Biochemist: This site gives a binder little greasy surface to hold. Acidic and basic side chains sit close together among threonines, so a charge that suits one spot may be repelled a few residues away. The target is dUTP diphosphatase from Clostridium, an enzyme that breaks down dUTP and so helps keep uracil out of DNA. The binder is a helical minibinder of 80 residues.

Target sequence: MIKVKLINKNAKLPQRGREGDAGLDLYTCKTITIKSHETTAIPTGVCVELPYGMEAQIRPRSGISLNGFEDNYVRVILGTIDCNYRGEINIITYNQEDKDVTVPKGTKLAQMIINNINMESLTLVDELSKTERGLCGFGSSGTK

Starting binder sequence: GPGGRLSEENKLAFYLAADADDEEAMHRVLAENLSSRNAARFARYVANLARDSGQKETQEIAERLHRLFEERDREERRRQ

Here is the predicted structure of the unmutated complex.
Amino acid sequence: MIKVKLINKNAKLPQRGREGDAGLDLYTCKTITIKSHETTAIPTGVCVELPYGMEAQIRPRSGISLNGFEDNYVRVILGTIDCNYRGEINIITYNQEDKDVTVPKGTKLAQMIINNINMESLTLVDELSKTERGLCGFGSSGTK
Amino acid sequence: GPGGRLSEENKLAFYLAADADDEEAMHRVLAENLSSRNAARFARYVANLARDSGQKETQEIAERLHRLFEERDREERRRQ
Repeated sequence: MIKVKLINKNAKLPQRGREGDAGLDLYTCKTITIKSHETTAIPTGVCVELPYGMEAQIRPRSGISLNGFEDNYVRVILGTIDCNYRGEINIITYNQEDKDVTVPKGTKLAQMIINNINMESLTLVDELSKTERGLCGFGSSGTK
Repeated sequence: GPGGRLSEENKLAFYLAADADDEEAMHRVLAENLSSRNAARFARYVANLARDSGQKETQEIAERLHRLFEERDREERRRQ
């Protein structure tokens, strides 16, 4: 169970638009103008409590990436939410246009994907085990 | 897109008015800057945005504006 806190009245609970969607829809909670060629953190009003060994990724929506927002190319930059982060989730957004772009509150600008991550420690070794692929003589650099 | 004729300055003015539930200011921005047809189209777009995000008050205002500008557009075409 992922605990979610909404910290203002304009925030909307992230949820999947369709069953089986990988991401939870993430809405802006404030009208923001992004100046030409600047990157801005756009607030969502959403905070999450992730269990140890989990992360959340804030990712672009493919429709926004392909077509822009209202025909303006604003680019969501992937963000990572660590399991011990309790702060407001922001959508980091770069304005690619030569003009300022206004993103109104309530815009479904991004998605949040929750993942399990491997927490294994790294161990330094001198050699790695051999595999059939790694034993192709002089390997991937050779005769092909 | 649906807002493509408003300048970004006028979009900001419109959305700040919407944030304040100021229907008269929202109406003024559309009436002063768009044809009745384009104002109706933009109002419908805003109504859909507000519905999707759960902004009930903005949705209702935008729907009223949509109907207003649709009727004005019909009147203007009838006179021509």

Structural biologist: On the target, E70, D71 and D100 are acidic, while K12, K99, K105 and K108 are basic. T31, T33, T102 and Y27 lie among them, with P104 and G106 nearby. The binder answers mainly with helix 1 and helix 3. Its K11 pairs with target E70, its D19 with target K105 and its D52 with target K108. All of this is modelled, the structures and the outcomes alike, and an experiment could rank these variants differently.

Biochemist: Start with S53->W. Binder S53 is on helix 3, a small polar residue against target Y27 and G106. What does a large aromatic ring do there?

Structural biologist: It is predicted to be highly damaging, so the starting design stays the best design so far. The model finds no reliable placement for W53, which leaves no new contacts to interpret. The change in size is drastic, but the contacts cannot show whether that is the cause.

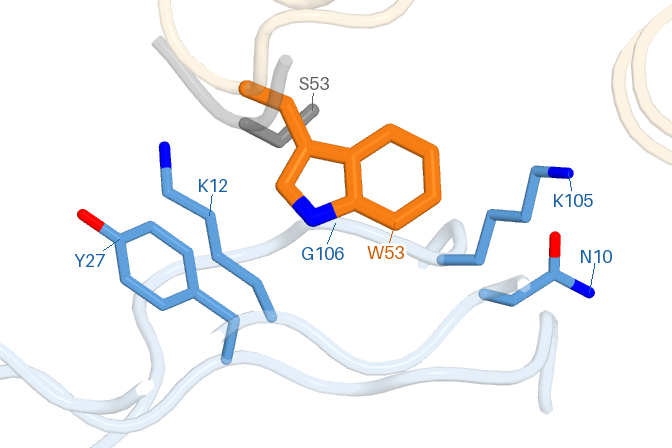
Close-up of S53->W, with the old side chain in gray, the new one in orange and target residues N10, K12, Y27, K105 and G106 in blue. Each close-up shows one of several predicted models, with close polar atoms joined by dashes; the discussion ignores those that don't recur across predictions.

Biochemist: Next is L12->N, on helix 1. The leucine lies against target T102. What happens when an amide replaces that greasy side chain?

Structural biologist: The substitution is tolerated, with predicted binding about level with the starting design, which is kept. N12 still touches T102 and adds a hydrogen bond to it. Binder D52 also gains a backbone hydrogen bond to target K12. A polar side chain probably suits a threonine about as well as leucine does, which would fit the even result.

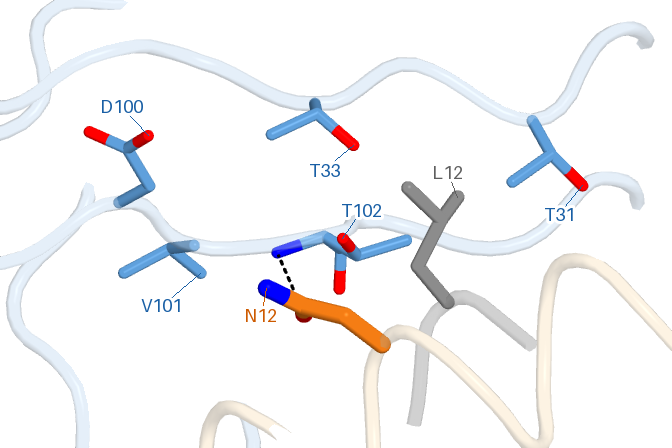
Close-up of L12->N, with target residues T31, T33, D100, V101 and T102.

Biochemist: Now a pair on helix 3, Y45->H with S53->W. Y45 hydrogen-bonds to target E70 and lies against it, and S53 again starts out against Y27 and G106.

Structural biologist: Together they are tolerated, with no real change in predicted binding, and the starting design is still carried forward. H45 keeps both contacts with E70. This time W53 is placed, touching target N10, K12, Y27, K105 and G106, with a backbone hydrogen bond to K12. Binder Q55, however, loses its contacts with K105. W53 can evidently be accommodated in some contexts, though the contacts don't explain why this pair fares so differently from W53 alone.

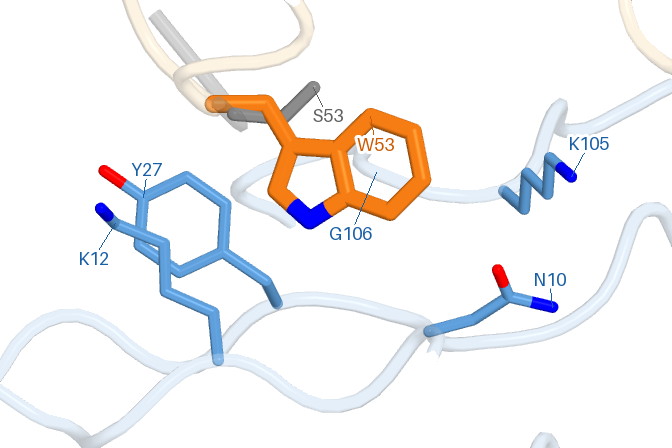
Close-up of S53->W from the paired variant, with target residues N10, K12, Y27, K105 and G106.

Biochemist: Turn to helix 1 and another pair, E8->Y with D19->Y. E8 hydrogen-bonds to target N72 and to the backbone of T102, and it lies against K99. D19 hydrogen-bonds to T31 and forms a salt bridge with K105.

Structural biologist: The pair is predicted to diminish binding severely, and the starting design remains the reference. Neither tyrosine has a dependable modelled position. Both substitutions remove a negative charge close to a target lysine, which is a likely part of the problem, but the pair cannot say which loss matters more.

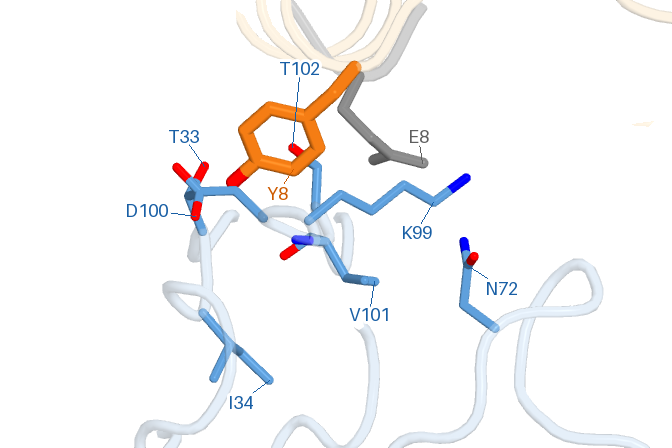
Close-up of E8->Y, with the variant laid onto the earlier design's pose and target residues T33, I34, N72, K99, D100, V101 and T102.

Biochemist: Then take position 8 alone, with E8->K. The glutamate has the same partners as before: N72, K99 and the backbone of T102.

Structural biologist: On its own, this substitution is predicted to be highly damaging. The starting design is kept, and the model gives no trustworthy contacts for K8. Charge offers a plausible reason, since a lysine here would face target K99 with like charge where the glutamate had opposite charge.

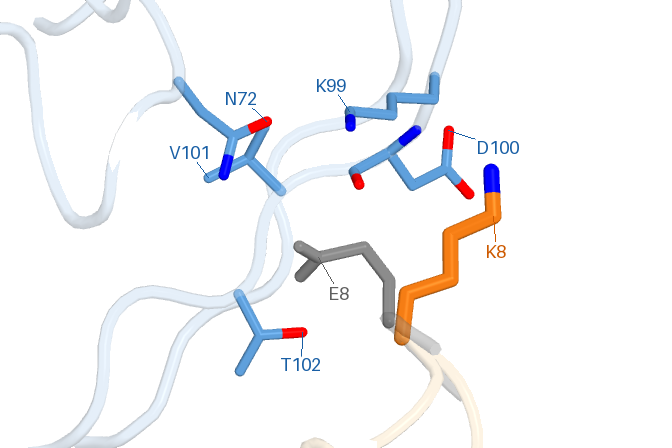
Close-up of E8->K, with target residues N72, K99, D100, V101 and T102.

Biochemist: Back to helix 3 for a much smaller step, S53->T. The hydroxyl stays and one methyl group is added, beside target Y27 and G106.

Structural biologist: Small as it is, the change is predicted to diminish binding drastically, and the starting design goes forward. T53 has no reliable pose. Extra bulk is an obvious suspect, but the far larger W53 is tolerated alongside H45, so size alone is not a sufficient explanation.

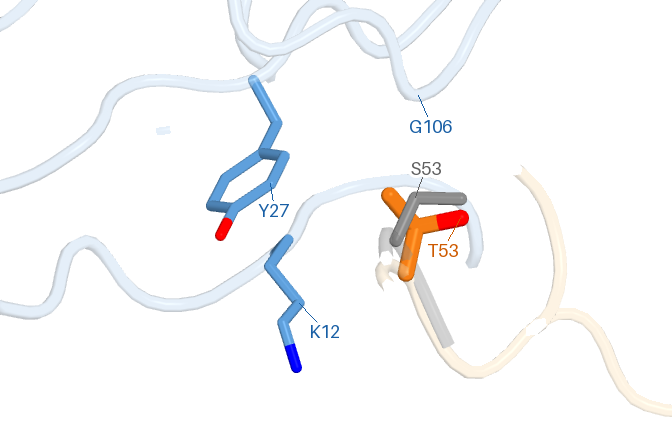
Close-up of S53->T, with target residues K12, Y27 and G106.

Biochemist: Another pair on helix 1: E8->K with D19->L. Here E8, next to K99, reverses its charge, while D19, next to T31 and K105, becomes greasy.

Structural biologist: This variant is also predicted to be highly damaging, so the starting design holds its place. Neither new side chain is placed with confidence. The result agrees with E8->K alone, where repulsion from K99 is the likely trouble. Whether L19 adds to the harm cannot be separated out.

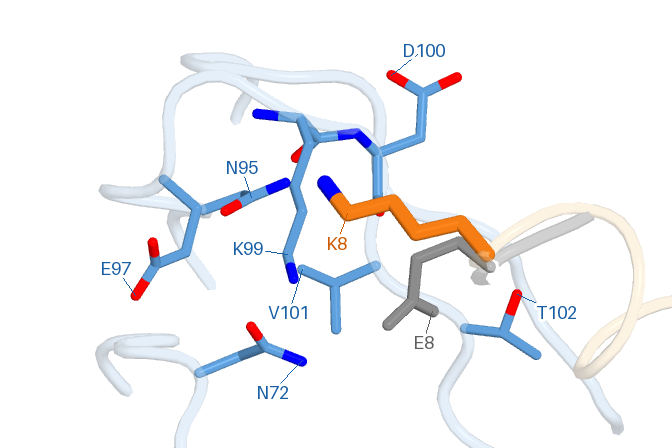
Close-up of E8->K from the paired variant, laid onto the earlier design's pose, with target residues N72, N95, E97, K99, D100, V101 and T102.

Biochemist: What about S53->H? It puts a mid-sized ring, polar and sometimes charged, in the serine's place against Y27 and G106.

Structural biologist: Predicted binding falls sharply, and the starting design is retained. H53 has no settled position in the model, so there are no contacts from which to draw a reason. What can be said is that a polar ring does not stand in for serine here.

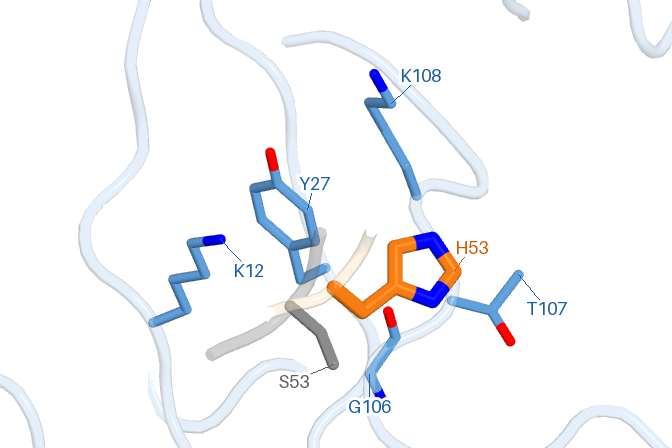
Close-up of S53->H, with target residues K12, Y27, G106, T107 and K108.

Biochemist: Nearby on helix 3, L49->M exchanges one greasy side chain for another. L49 lies against target P104.

Structural biologist: This one is predicted to boost binding, and by a clear margin, so the variant with M49 becomes the best design so far. The listed contact is the same as before, with M49 against P104. Methionine is the more flexible of the two and may settle better against the proline, but the contacts themselves don't account for the gain.

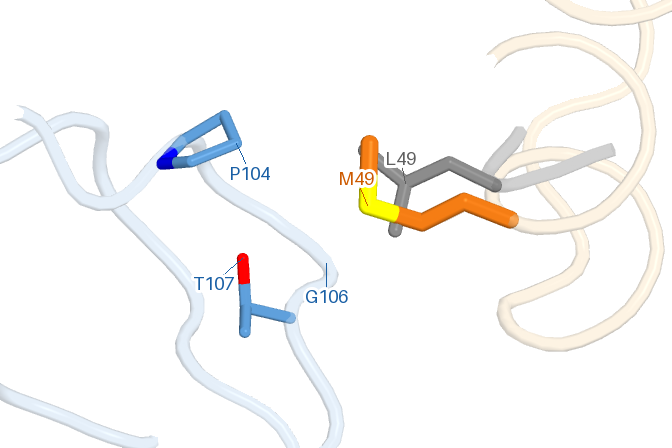
Close-up of L49->M, with target residues P104, G106 and T107.

Biochemist: With M49 in place, consider S53->W again. The serine still sits against Y27 and G106.

Structural biologist: It is predicted to diminish binding, plainly though less drastically than on the starting design. The M49 design is kept. W53 does have a modelled position now, touching target N10, K12, Y27, K105 and G106 and hydrogen-bonding to the backbone of N10. Binder D19 regains a salt bridge with K105, while Q55 loses its contacts with that lysine. A longer list of contacts has not brought stronger predicted binding, and the list does not reveal why.

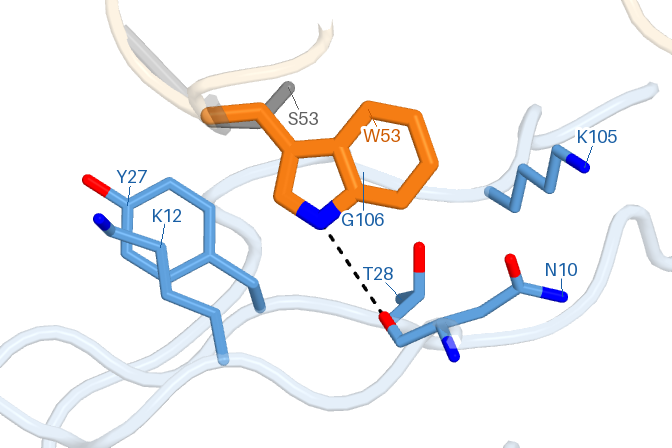
Close-up of S53->W on the M49 design, with target residues N10, K12, Y27, T28, K105 and G106.

Biochemist: Next, A20->E with Y45->H. A20 is on helix 1 and has no steady contact with the target. Y45 hydrogen-bonds to E70 and lies against it.

Structural biologist: The pair is predicted to be highly damaging, and the M49 design stays in front. E20 finds no steady partner on the target. H45 keeps its hydrogen bond to E70 but no longer lies against it. Elsewhere, binder R5 loses its salt bridge with target D71, and E8 exchanges its contacts with N72 and K99 for a hydrogen bond to T102. H45 was tolerated beside W53, which throws some suspicion on E20, but the two changes are not separated here.

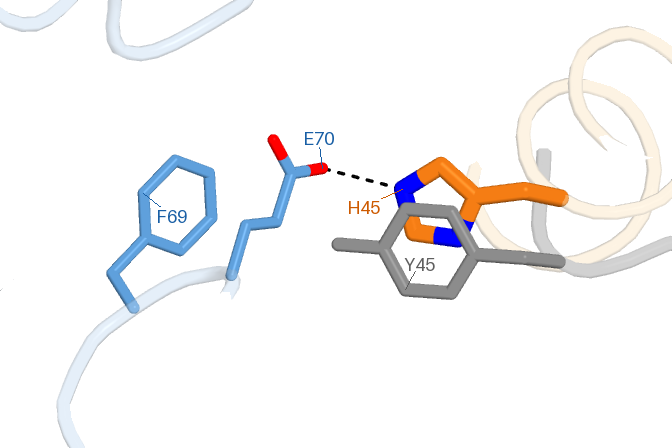
Close-up of Y45->H from the variant that also carries A20->E, with target residues F69 and E70.

Biochemist: Here is one more aromatic pair on helix 1, E8->F with D19->Y. E8 still serves N72, K99 and the T102 backbone, and D19 touches T31 and K105.

Structural biologist: Predicted binding drops heavily, so the M49 design is carried on. The model cannot place F8 or Y19 with any assurance. As with the tyrosine pair, two acidic groups near lysines are gone, and that loss of charge is a reasonable, shared suspicion. Neither substitution can be blamed individually.

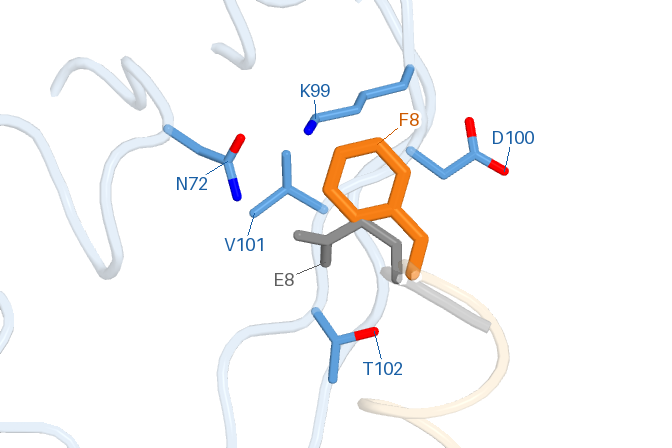
Close-up of E8->F, with the variant laid onto the earlier design's pose and target residues N72, K99, D100, V101 and T102.

Biochemist: Now K11->R on helix 1. The lysine forms a salt bridge with target E70, and arginine would keep the positive charge.

Structural biologist: It is predicted to be clearly advantageous, and the design with both M49 and R11 becomes the best so far. R11 keeps the salt bridge, lies against E70 and adds a hydrogen bond to the backbone of T102. E8 shifts from N72 and K99 towards D100, V101 and T102, and R5 loses its salt bridge with D71. Arginine's larger, hydrogen-bond-rich head group probably lets it serve E70 and T102 together.

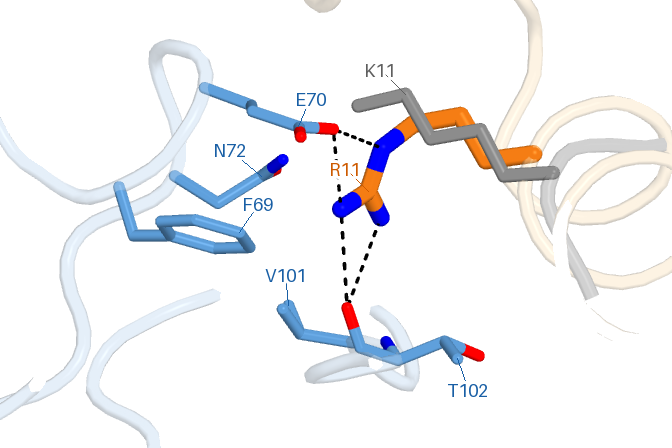
Close-up of K11->R, with target residues F69, E70, N72, V101 and T102.

Biochemist: The next variant joins L12->Q with T58->R. L12 lies against T102. T58, on helix 4, has no steady contact with the target.

Structural biologist: Together they are predicted to boost binding, again plainly, and both are carried forward. Q12 hydrogen-bonds to target T33. R58 lies against target K105 despite the like charge, which would not be expected to help by itself. The amide's match to a threonine is the easier benefit to rationalize, but the pair does not show which substitution brings the gain.

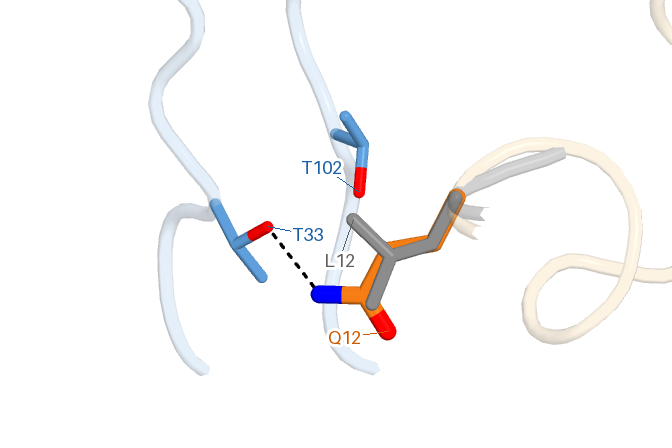
Close-up of L12->Q, with target residues T33 and T102.

Biochemist: What if helix 1 goes back at both positions, R11->K with Q12->L, while M49 and R58 remain? R11 holds E70 and the T102 backbone, and Q12 holds T33.

Structural biologist: That is predicted to be severely damaging, so the design with R11 and Q12 is kept. K11 retains only the salt bridge with E70, and L12 makes just faint contact with T31, T33 and T102. E8 also loses its contacts with V101 and its side-chain bond to T102. The lost polar contacts are a likely reason, shared between the two positions in a proportion that can't be determined.

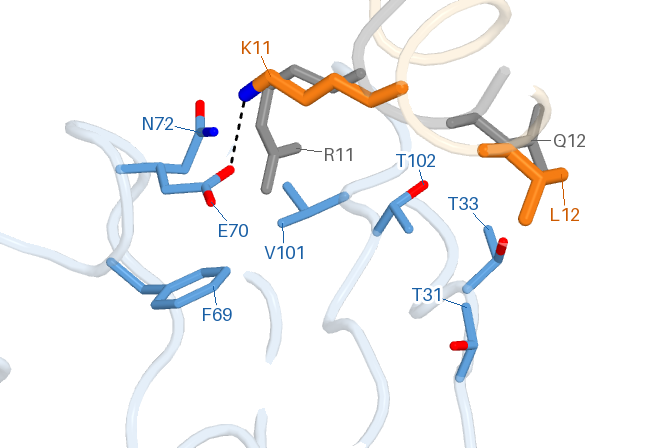
Close-up of R11->K and Q12->L, with target residues T31, T33, F69, E70, N72, V101 and T102.

Biochemist: K56->P lies at the start of helix 4. The lysine has no steady contact with the target.

Structural biologist: The substitution is tolerated. Predicted binding is about the same, and the best design so far is unchanged. P56 doesn't contact the target either, which probably explains why so little changes.

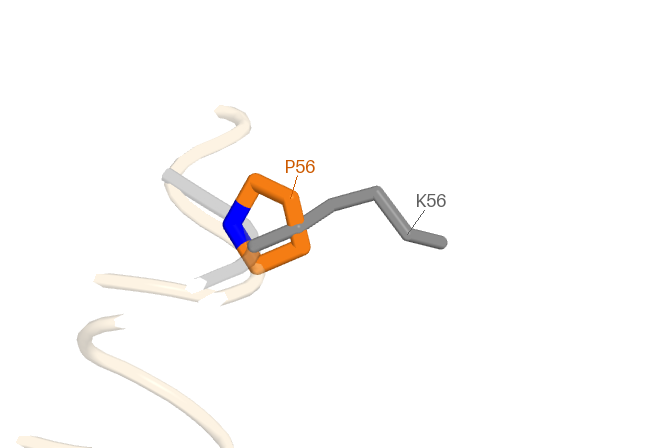
Close-up of K56->P, with no target residue near enough to be drawn.

Biochemist: Last, Y45->H by itself on helix 3. The tyrosine both hydrogen-bonds to E70 and lies against it.

Structural biologist: Alone, it is predicted to be tolerated, neither helping nor hurting noticeably, and Y45 stays. H45 preserves both contacts with E70, and M49 gains a contact with target F69. Both side chains are polar aromatics, which likely makes them near equivalents beside this glutamate.

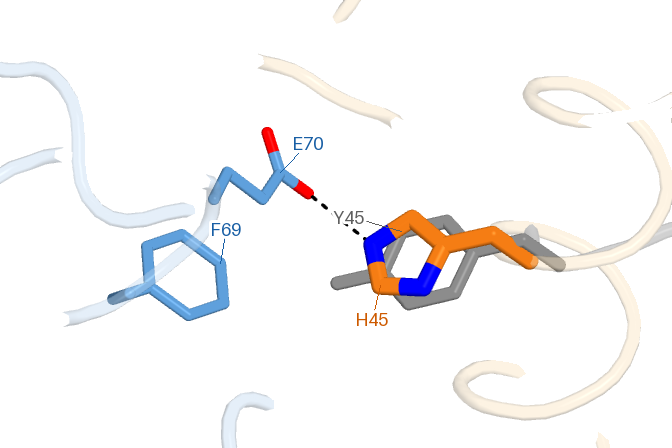
Close-up of Y45->H, with target residues F69 and E70.

Biochemist: So which design finishes as the overall best?

Structural biologist: It is the one carrying L49->M, K11->R, L12->Q and T58->R. It is predicted to bind far better than the starting design, and its interface is modelled with confidence.

Final binder sequence: GPGGRLSEENRQAFYLAADADDEEAMHRVLAENLSSRNAARFARYVANMARDSGQKERQEIAERLHRLFEERDREERRRQ

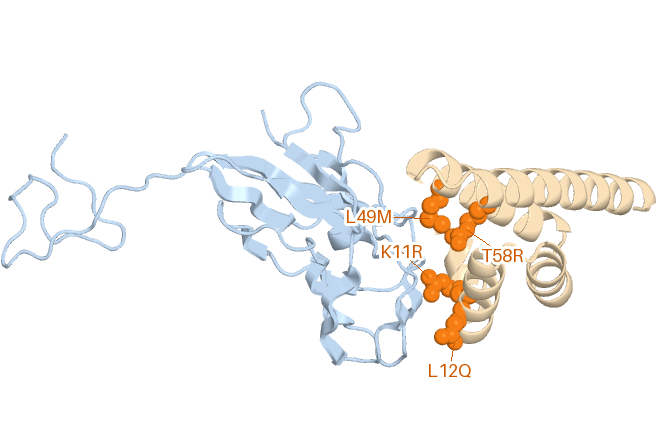
The whole final complex, with the target in pale blue, the binder in pale orange and the side chains that differ from the start as orange spheres.

Biochemist: What does this target want from a binder, then?

Structural biologist: On helix 1, the predictions favor an acid at position 8. Lysine there is damaging by itself, and tyrosine and phenylalanine fail in company with changes at D19. Keeping D19 near T31 and K105 looks prudent, though it was never changed alone. Position 11 wants a positive charge for E70, and arginine is favored over lysine. Position 12 accepts polar amides near T33 and T102: asparagine is neutral, while glutamine belongs to an improved pair.

Biochemist: And helix 3?

Structural biologist: Position 45 suits a polar aromatic beside E70, either tyrosine or histidine. Position 49 wants a flexible greasy side chain against P104, with methionine favored over leucine. Position 53 is best left as serine. Threonine and histidine are predicted to be damaging, and tryptophan ranges from tolerated to highly damaging depending on its surroundings. D52, which pairs with K108, and Q55, which holds K105, were never substituted, so their importance is only inferred from their contacts.

Biochemist: What should a designer avoid?

Structural biologist: Above all, avoid placing a positive charge at position 8, near K99. Be wary of losing the acids that face lysines, and of counting contacts as if each one added strength, since W53 touches more of the target without any predicted gain. Away from the interface, position 56 is forgiving, A20->E remains under suspicion, and R58 is worth keeping only as part of a pair whose separate effects are unknown.